Editing an antibody Fv against a TubC docking domain protein

The starting design is an antibody Fv modelled against a TubC N-terminal docking domain-containing protein from Burkholderiaceae. All structures and binding outcomes here are computer predictions, and none has been measured.

Target: MTPLEIWIECRRSGITLIVDGDRFTWRGPQDAADRLLPAMRANRVALRECARELNGLPIEDGPFLPWGPYMTPELVKQWQRELYDAVTELARLERWPDEFYDHVVLCIERQPLSTLRPDLTHFTERLAAARASIKAENRNEQH

Starting design: VH: QVQLKQSGPGLVQPSQSLSITCTVSGFSLFENVVHWVRQSPGKGLEWLGVIFEDDKTKYNTPFTSRLSINKDNSKSQVFFKMNSLQSNDTAIYYCARGPPLEFPAMDYWGQGTLVTVSA VL: DILLTQSPVILSVSPGERVSFSCRASQSIGTNLHWYQQRTNGSPRLLIKYATFLESGIPSRFSGSGSGTDFTLSINSVESEDIADYYCQQGYKFPFTFGAGTKLELK

Modelled complex:
């Protein structure tokens, strides 16, 4: 499970993740906590940072984040898929070294949620620029 | 609010080791990479290496045998160590942040550490 | 290694003039070119990333263009605070490399 998936499942199960400086605790139903503790322990540090970013947001129908109206788990996964697709096509067009591509793809699921939508916008613009550059090169070569 | 603060200036004798600590604030080493770059009159800006979020490293080829970059994510510190210094290693050494998806763009830099290797 | 050649070595201009800095790569790097400003006794400062994208907090008088091998940084109306050295850097593949820089000075 990713840190975001663990955070979502905690919220759905009635578990509140509590961040107090470097301390990281939880409160909620014991049966849900017992079920989720293995995943929470395995991802303790990343989950704490995820909770630090997301705590205090309204969750009734999804998190409300300062860069948009509100965020649902489905919307986060949709934006991650769109970002993955944009990164993959850009890497193909620019012939990225494999280690660069592999690293960037790994980061999509681990980056701060606050950067996800700005990054998607930015990579979409980069992809459009790369496509325009290839068209210009092809016209010049036809001379 | 993003800051990288480096340890102070150093005078190093030939064949000794250089150690620099880069202390970061306003961002997490779990989610960002840190580059090391030096600047000298003879060679200008020269990329030395990077440490990634997962502690993997990549070094510029001439330095692979004598450069070691480590970090402590919980202390927000990155440690640069270079062995067997010579006079042509005299330079200003910088640490710089690389954000996760665009890590090659170094968006915030430390203040620099002047390292002088006596002749 | 990818060589970045910057020209000219020195630009001397009057305040309010438009200036352009050239960076040429020894092979195609797509749009993986970044521009930095370094004032006297200062650290490098990222101005433009990925050839054309202005970094947050950088004045709109700065702009970048180009792709492939030929890249340009422009200042549309030079101000006294722009007196600095300007460097290009490729982020296409390891090892990352920098140009030798262009010095901007006022007449």
């Amino acid at each position: 499970m990713t840190p975001l998936e663990i955070w979502i499942e905690c919220r759905r199960s009635g578990i509140t993740l509590i961040v107090d400086g470097d301390r990281f605790t939880w409160r909620g139903p014991q049966d849900a906590a017992d079920r989720l503790l293995p995943a929470m322990r395995a991802n303790r540090v990343a989950l704490r940072e995820c909770a630090r970013e997301l705590n205090g947001l309204p969750i009734e129908d999804g998190p409300f984040l300062p860069w948009g109206p509100y965020m649902t788990p489905e919307l986060v996964k949709q934006w991650q898929r769109e970002l993955y697709d944009a990164v993959t096509e850009l890497a193909r067009l620019e012939r990225w070294p494999d280690e660069f591509y592999d690293h960037v793809v790994l980061c999509i699921e681990r980056q701060p949620l606050s950067t996800l939508r700005p990054d998607l916008t930015h990579f979409t613009e980069r992809l459009a620029a790369a496509r325009a550059s290839i068209k210009a090169e092809n016209r010049n070569e036809q001379h | 609010q993003v800051q990288l603060k480096q340890s102070g200036p150093g005078l190093v004798q030939p064949s000794q080791s250089l150690s620099i600590t880069c202390t970061v604030s306003g961002f997490s080493l779990f989610e960002n990479v840190v580059h090391w770059v030096r600047q000298s009159p003879g060679k200008g800006l020269e990329w030395l290496g990077v440490i990634f979020e997962d502690d993997k490293t990549k070094y510029n080829t001439p330095f692979t045998s004598r450069l070691s970059i480590n970090k402590d994510n919980s202390k927000s510190q990155v440690f640069f160590k270079m062995n067997s210094l010579q006079s042509n290693d005299t330079a200003i050494y910088y640490c710089a942040r690389g954000p996760p998806l665009e890590f090659p763009a170094m968006d915030y830099w430390g203040q620099g550490t002047l390292v002088t290797v006596s002749a | 290694d990818i060589l970045l050649t910057q020209s000219p070595v020195i630009l001397s201009v009057s305040p309010g003039e438009r200036v352009s800095f050239s960076c040429r790569a020894s092979q195609s790097i797509g749009t993986n070119l970044h521009w930095y400003q370094q004032r006297t006794n200062g650290s490098p400062r990222l101005l433009i990333k990925y050839a054309t994208f202005l970094e947050s907090g950088i004045p709109s008088r700065f702009s970048g263009s180009g792709s492939g091998t030929d890249f340009t940084l422009s200042i549309n109306s030079v101000e006294s605070e722009d007196i600095a050295d300007y460097y290009c850097q490729q982020g296409y593949k390891f090892p990352f490399t920098f140009g030798a820089g262009t010095k901007l000075e006022l007449k």

H: and L: mark the binder's heavy and light chains, each numbered sequentially; residues without a prefix belong to the target.

The Fv sits on a mostly helical surface. Heavy CDR3 lies across Phe100, His103, Val104, Cys107, Ile108 and Phe123, while heavy CDR2 meets Glu99 and His103. The light chain reaches Glu94 and Arg95 on one side and His122, Glu125 and Arg126 on the other. Each candidate is compared with the parent sequence, the best design so far.

1. H:Leu101, in CDR3, nestles among Leu83, Val104, Cys107, Ile108, Asp119 and Phe123. What is the likely effect of H:L101W? Likely a large loss in binding. No reliable pose emerges, probably because the indole is too bulky for this largely hydrophobic pocket.

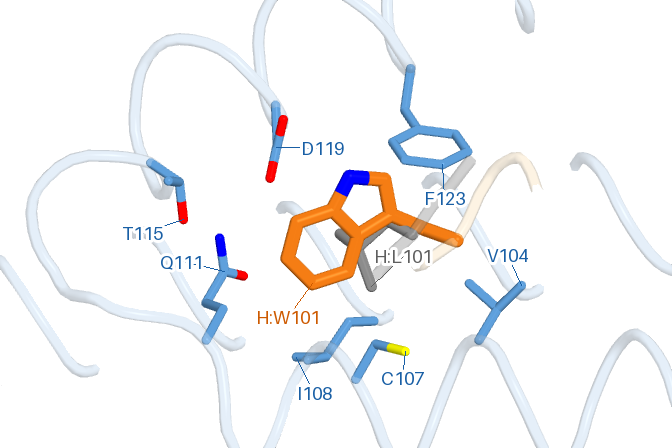
H:L101W beside Val104, Cys107, Ile108 and Phe123, with the old side chain gray, the new one orange and target residues blue. Only one of the repeated predictions is pictured each time, with dashes for its possible hydrogen bonds; the text counts only contacts that most of the models share.

2. H:Lys58, in CDR2, forms a salt bridge with Glu99. Would H:K58R be expected to raise or lower binding? Neither; it likely leaves binding about the same. Arginine makes the same bridge, so either cation seems to serve. Lysine stays.

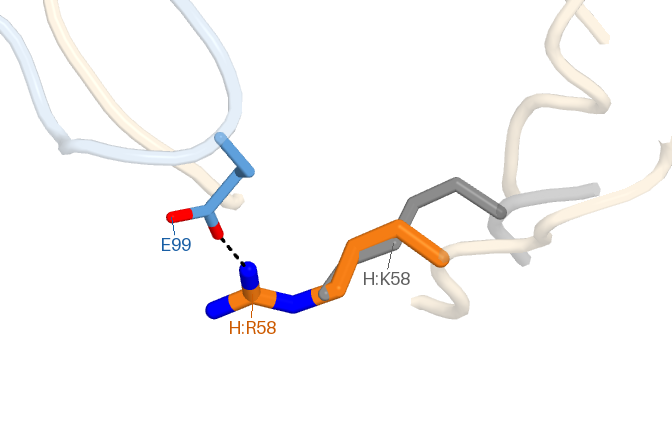
H:K58R beside Glu99.

3. H:Phe52 touches His103, H:Phe103 rests on Phe100 and His103, and L:Tyr92 lies against Arg95, hydrogen-bonding to the backbone of Glu94 and Arg95. Is a candidate with H:F52Y, H:F103L and L:Y92F a better binder than the parent sequence? No, it is predicted to be far poorer. The model cannot place it confidently. Losing an aromatic ring and a hydrogen-bonding hydroxyl could both matter, but no single edit can be blamed.

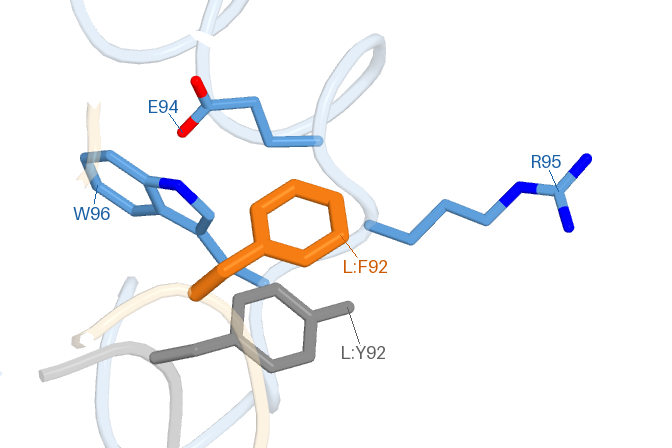
L:Y92F beside Glu94, Arg95 and Trp96.

4. L:Tyr50, in CDR2, packs against Arg126. Does L:Y50R disrupt association with the target? Yes, predicted association is badly disrupted. There is no dependable pose. Plausibly, a favorable pairing of ring and cation gives way to repulsion between arginines.

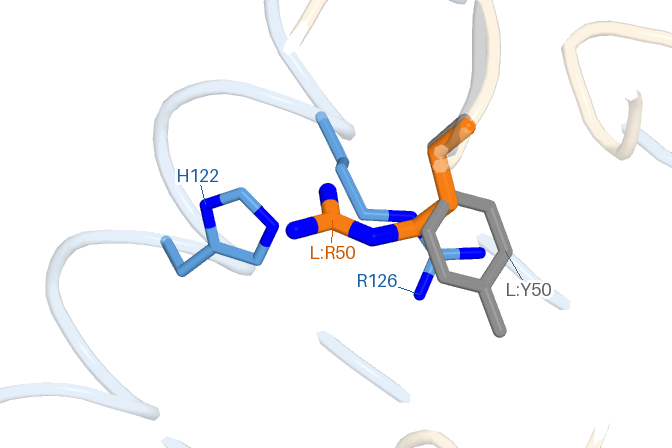
L:Y50R overlaid on the parent sequence's pose, beside His122 and Arg126.

5. L:Tyr92, in CDR3, binds the backbone of Glu94 and Arg95. Does L:Y92D reduce affinity? No, predicted affinity seems steady. Aspartate gives up those bonds and only grazes Pro97 and Phe100. L:Asn32 loses its hydrogen bond to Glu94, while H:Glu31 gains contact with Arg110. The tyrosine appears dispensable, though the edit is not kept.

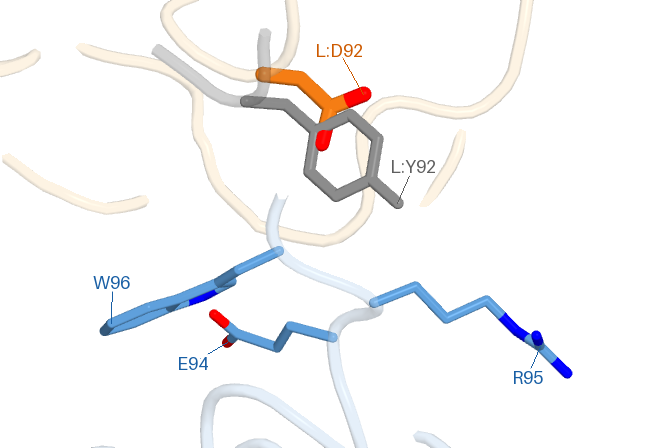
L:Y92D beside Glu94, Arg95 and Trp96.

6. H:Leu101 fills the pocket lined by Val104, Ile108 and Phe123. What is the likely effect of H:L101H? Likely a steep loss in binding. The complex cannot be modelled with confidence. Histidine is smaller than tryptophan, but its flat, polar ring probably also suits these greasy walls poorly.

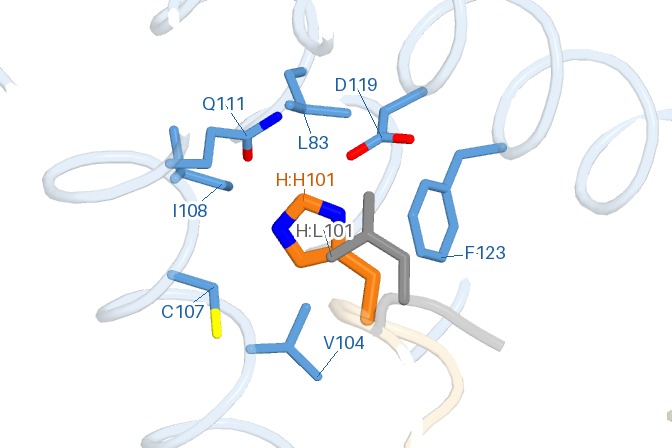
H:L101H beside Leu83, Val104, Ile108 and Phe123.

7. H:Pro100 touches Cys107, H:Phe103 meets Phe100 and His103, and L:Tyr92 holds the backbone at Glu94 and Arg95. Would H:P100D, H:F103Y and L:Y92F together be expected to raise or lower binding? Lower it sharply, most likely. No convincing pose results. Added polarity against the hydrophobic surface may be responsible, although the edits' effects cannot be separated.

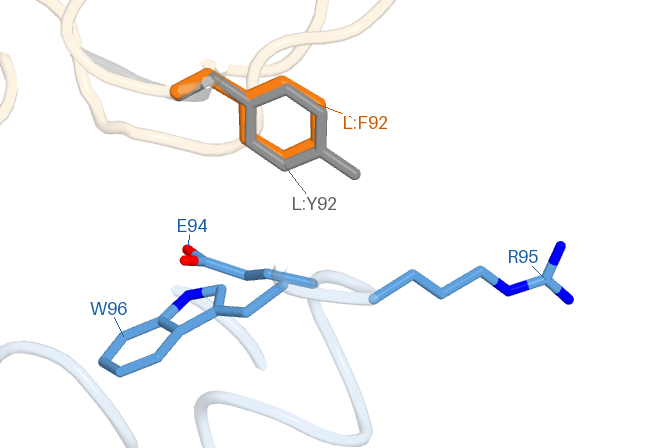
L:Y92F overlaid on the parent sequence's pose, beside Glu94, Arg95 and Trp96.

8. L:Phe96, in CDR3, leans on Phe100. Is the L:F96V version a better binder? No, the two are predicted to be on par. Valine makes no lasting target contact, and the bond from L:Asn32 to Glu94 disappears. Other rings still cover Phe100, which may make this one expendable. The parent sequence stands.

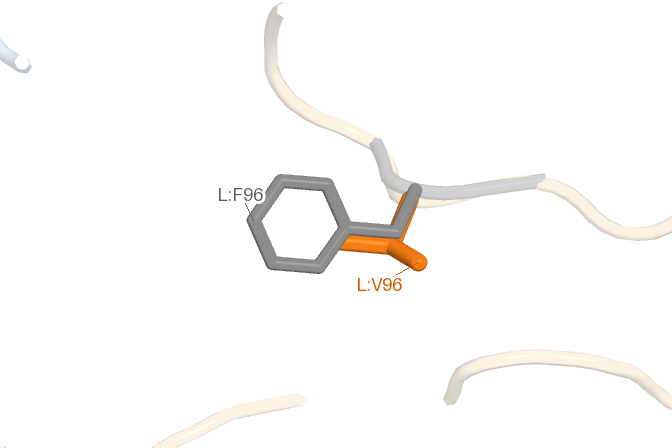
L:F96V, with the old binder overlaid on the new pose and no target residue near enough to draw.

9. L:Tyr92 packs on Arg95 and bonds to the backbone there and at Glu94. Does L:Y92R disrupt association? No, predicted association is promoted. Arginine keeps the backbone bonds without the packing. H:Glu31 picks up Arg110, while L:Asn32 and L:Ser67 lose hydrogen bonds to Glu94 and Ser133. A charged donor may suit the backbone carbonyls, though aspartate's neutral result shows that the contacts are not a full explanation. This candidate becomes the parent sequence.

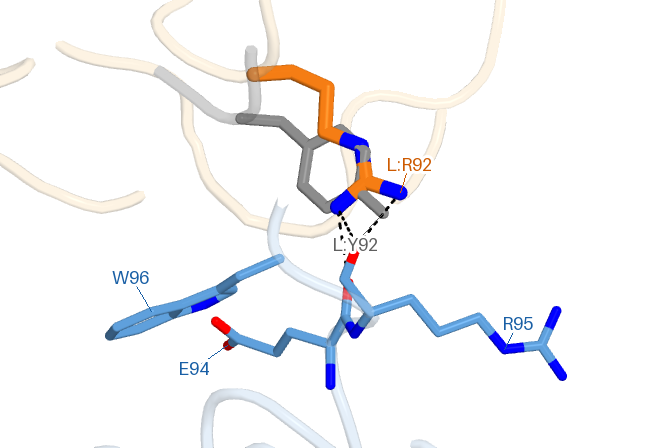
L:Y92R beside Glu94, Arg95 and Trp96.

10. H:Ser28, in CDR1, has no consistent target contact. Does H:S28R reduce affinity? No, computed affinity seems about level. Arginine forms salt bridges with Glu49 and Glu53 but also presses against the like-charged Arg52. H:Phe30 gains Glu49, and H:Glu31 loses Arg110. Attraction and repulsion may cancel, and serine is retained.

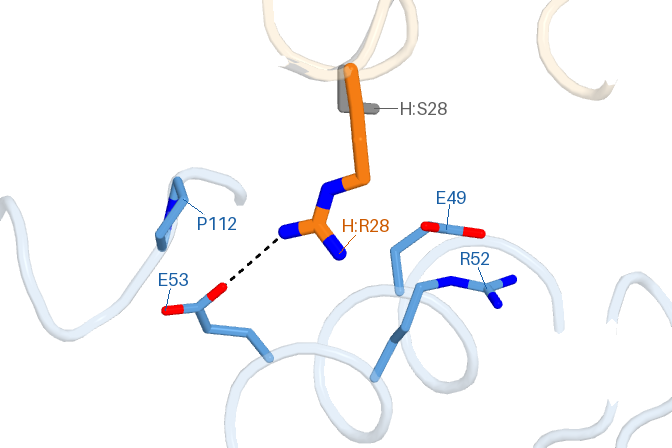
H:S28R beside Glu49, Arg52 and Glu53, with the old binder overlaid on the new pose.

11. H:Leu101 occupies its pocket, now touching Gln111 too. What is the likely effect of H:L101D? Likely a severe loss in binding. The model finds no trustworthy pose. Burying a carboxylate among hydrophobic residues, close to Asp119, is probably costly.

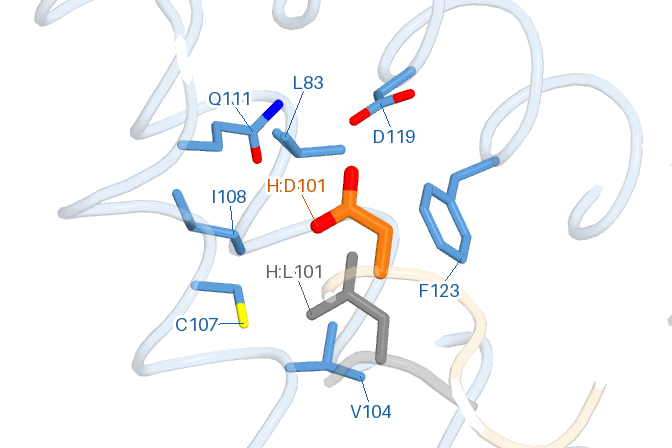
H:L101D beside Val104, Ile108, Asp119 and Phe123.

12. H:Phe30 touches Val45, H:Lys58 pairs with Glu99, and L:Phe53 lies across His122, Glu125 and Arg126. Would H:F30S, H:K58Y and L:F53R together be expected to raise or lower binding? Lower it, most likely. H:Ser30 merely brushes Asn43, Ala46 and Arg110, H:Tyr58 meets Glu99 without a salt bridge, and L:Arg53 keeps only His122. Other contacts with Pro112, Phe100 and Glu94 also go. The thinner interface probably explains the decline, which cannot be assigned to one edit.

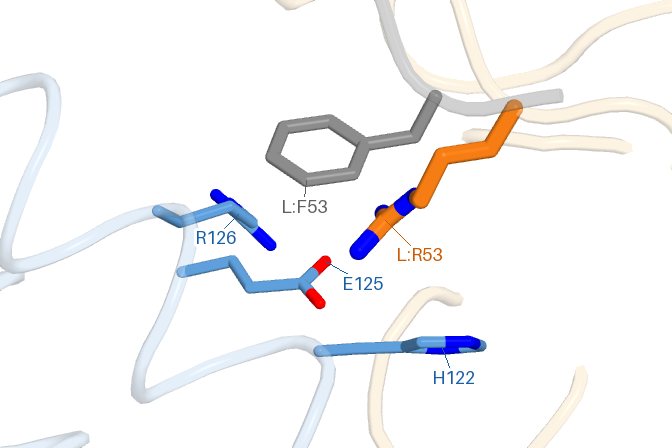
L:F53R beside His122, Glu125 and Arg126.

13. H:Phe103, in CDR3, packs against Phe100 and His103. Is the H:F103H version a better binder? No, it is predicted to be much poorer, with no well-defined pose. The site seems to need a nonpolar phenyl ring, which also fits the earlier combinations carrying leucine or tyrosine here.

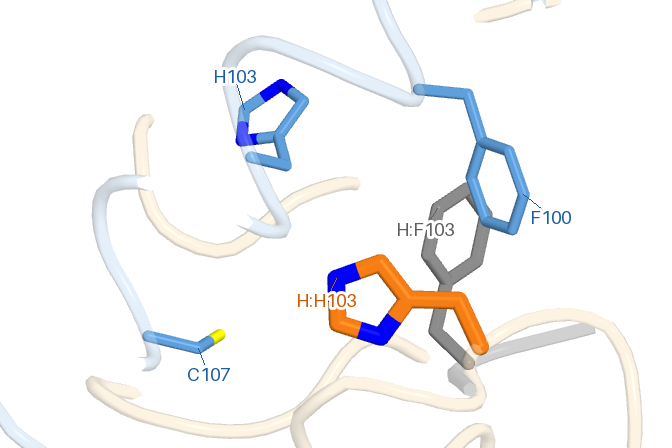
H:F103H beside Phe100, His103 and Cys107.

14. H:Pro99, in CDR3, makes no steady contact with the target. Does H:P99R disrupt association? No, association is predicted to improve. Arginine forms a salt bridge with Asp119. H:Pro100 gains Gln111 and L:Ser67 regains Ser133, while H:Glu31 loses Arg110 and H:Leu101 loses Leu83. Pairing with the acid at the pocket's rim is the likely benefit. The edit joins the parent sequence.

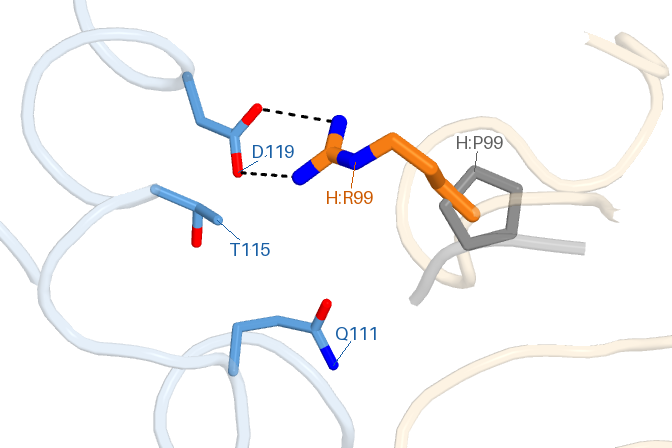
H:P99R beside Gln111, Thr115 and Asp119.

15. H:Glu102, in CDR3, hydrogen-bonds to His122, packs on Phe123 and forms a salt bridge with Arg126. L:Gly30 in CDR1 and L:Leu54 in CDR2 have no regular target contacts. Do H:E102I, L:G30Y and L:L54R reduce affinity? No, predicted affinity seems to increase. H:Ile102 keeps only Phe123, L:Tyr30 settles against Glu94, and L:Arg54 still makes no steady contact. H:Arg99 adds Thr115, H:Leu101 recovers Leu83, and L:Tyr50 gains His122 as L:Lys49 loses it. Hydrogen bonds from L:Thr31 to Glu94 and L:Ser67 to Ser133 disappear. Better packing may outweigh the lost polar contacts, but the credit cannot be divided. All three edits are kept.

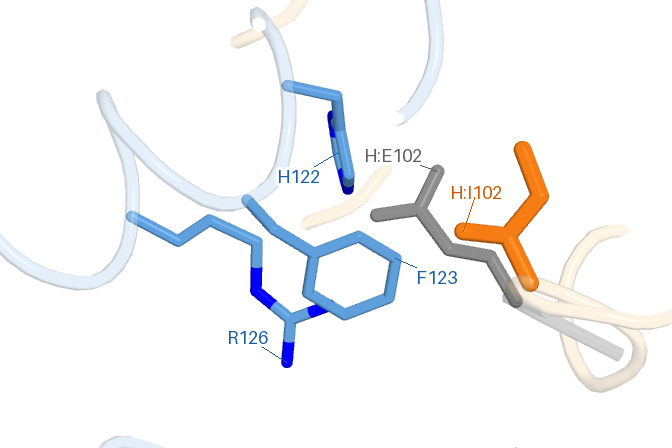
H:E102I beside His122, Phe123 and Arg126.

This last candidate is the best overall, carrying H:P99R, H:E102I, L:G30Y, L:L54R and L:Y92R. It is predicted to bind far better than the starting design, with a confidently modelled interface.

Final design: VH: QVQLKQSGPGLVQPSQSLSITCTVSGFSLFENVVHWVRQSPGKGLEWLGVIFEDDKTKYNTPFTSRLSINKDNSKSQVFFKMNSLQSNDTAIYYCARGRPLIFPAMDYWGQGTLVTVSA VL: DILLTQSPVILSVSPGERVSFSCRASQSIYTNLHWYQQRTNGSPRLLIKYATFRESGIPSRFSGSGSGTDFTLSINSVESEDIADYYCQQGRKFPFTFGAGTKLELK

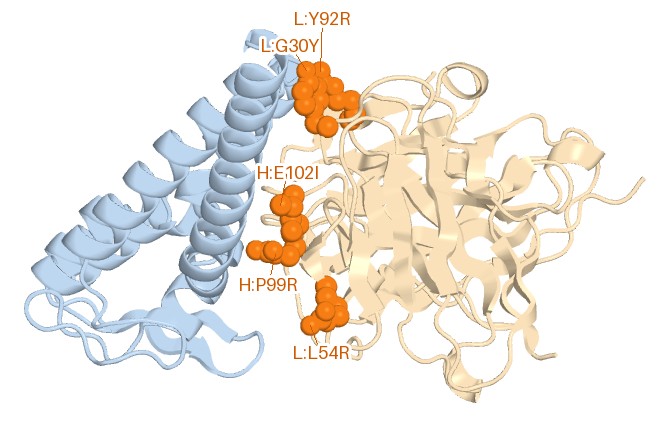
The final complex, with the target pale blue, the binder pale orange and side chains that differ from the start as orange spheres.

For this target, the predictions favor a closely fitted hydrophobic center: leucine at H:101 in the pocket around Val104, Ile108 and Phe123, and phenylalanine at H:103 against Phe100 and His103. Around it they favor tyrosine at L:50 against Arg126, arginine at H:99 for Asp119, and arginine at L:92 for the backbone of Glu94 and Arg95. Either lysine or arginine at H:58 pairs with Glu99. Isoleucine at H:102, tyrosine at L:30 and arginine at L:54 are supported only as a set.

The predictions argue against bulky, polar or charged replacements at H:101, histidine at H:103, and arginine at L:50 facing Arg126. New salt bridges alone may bring no gain, as at H:28, where a like charge sits next door.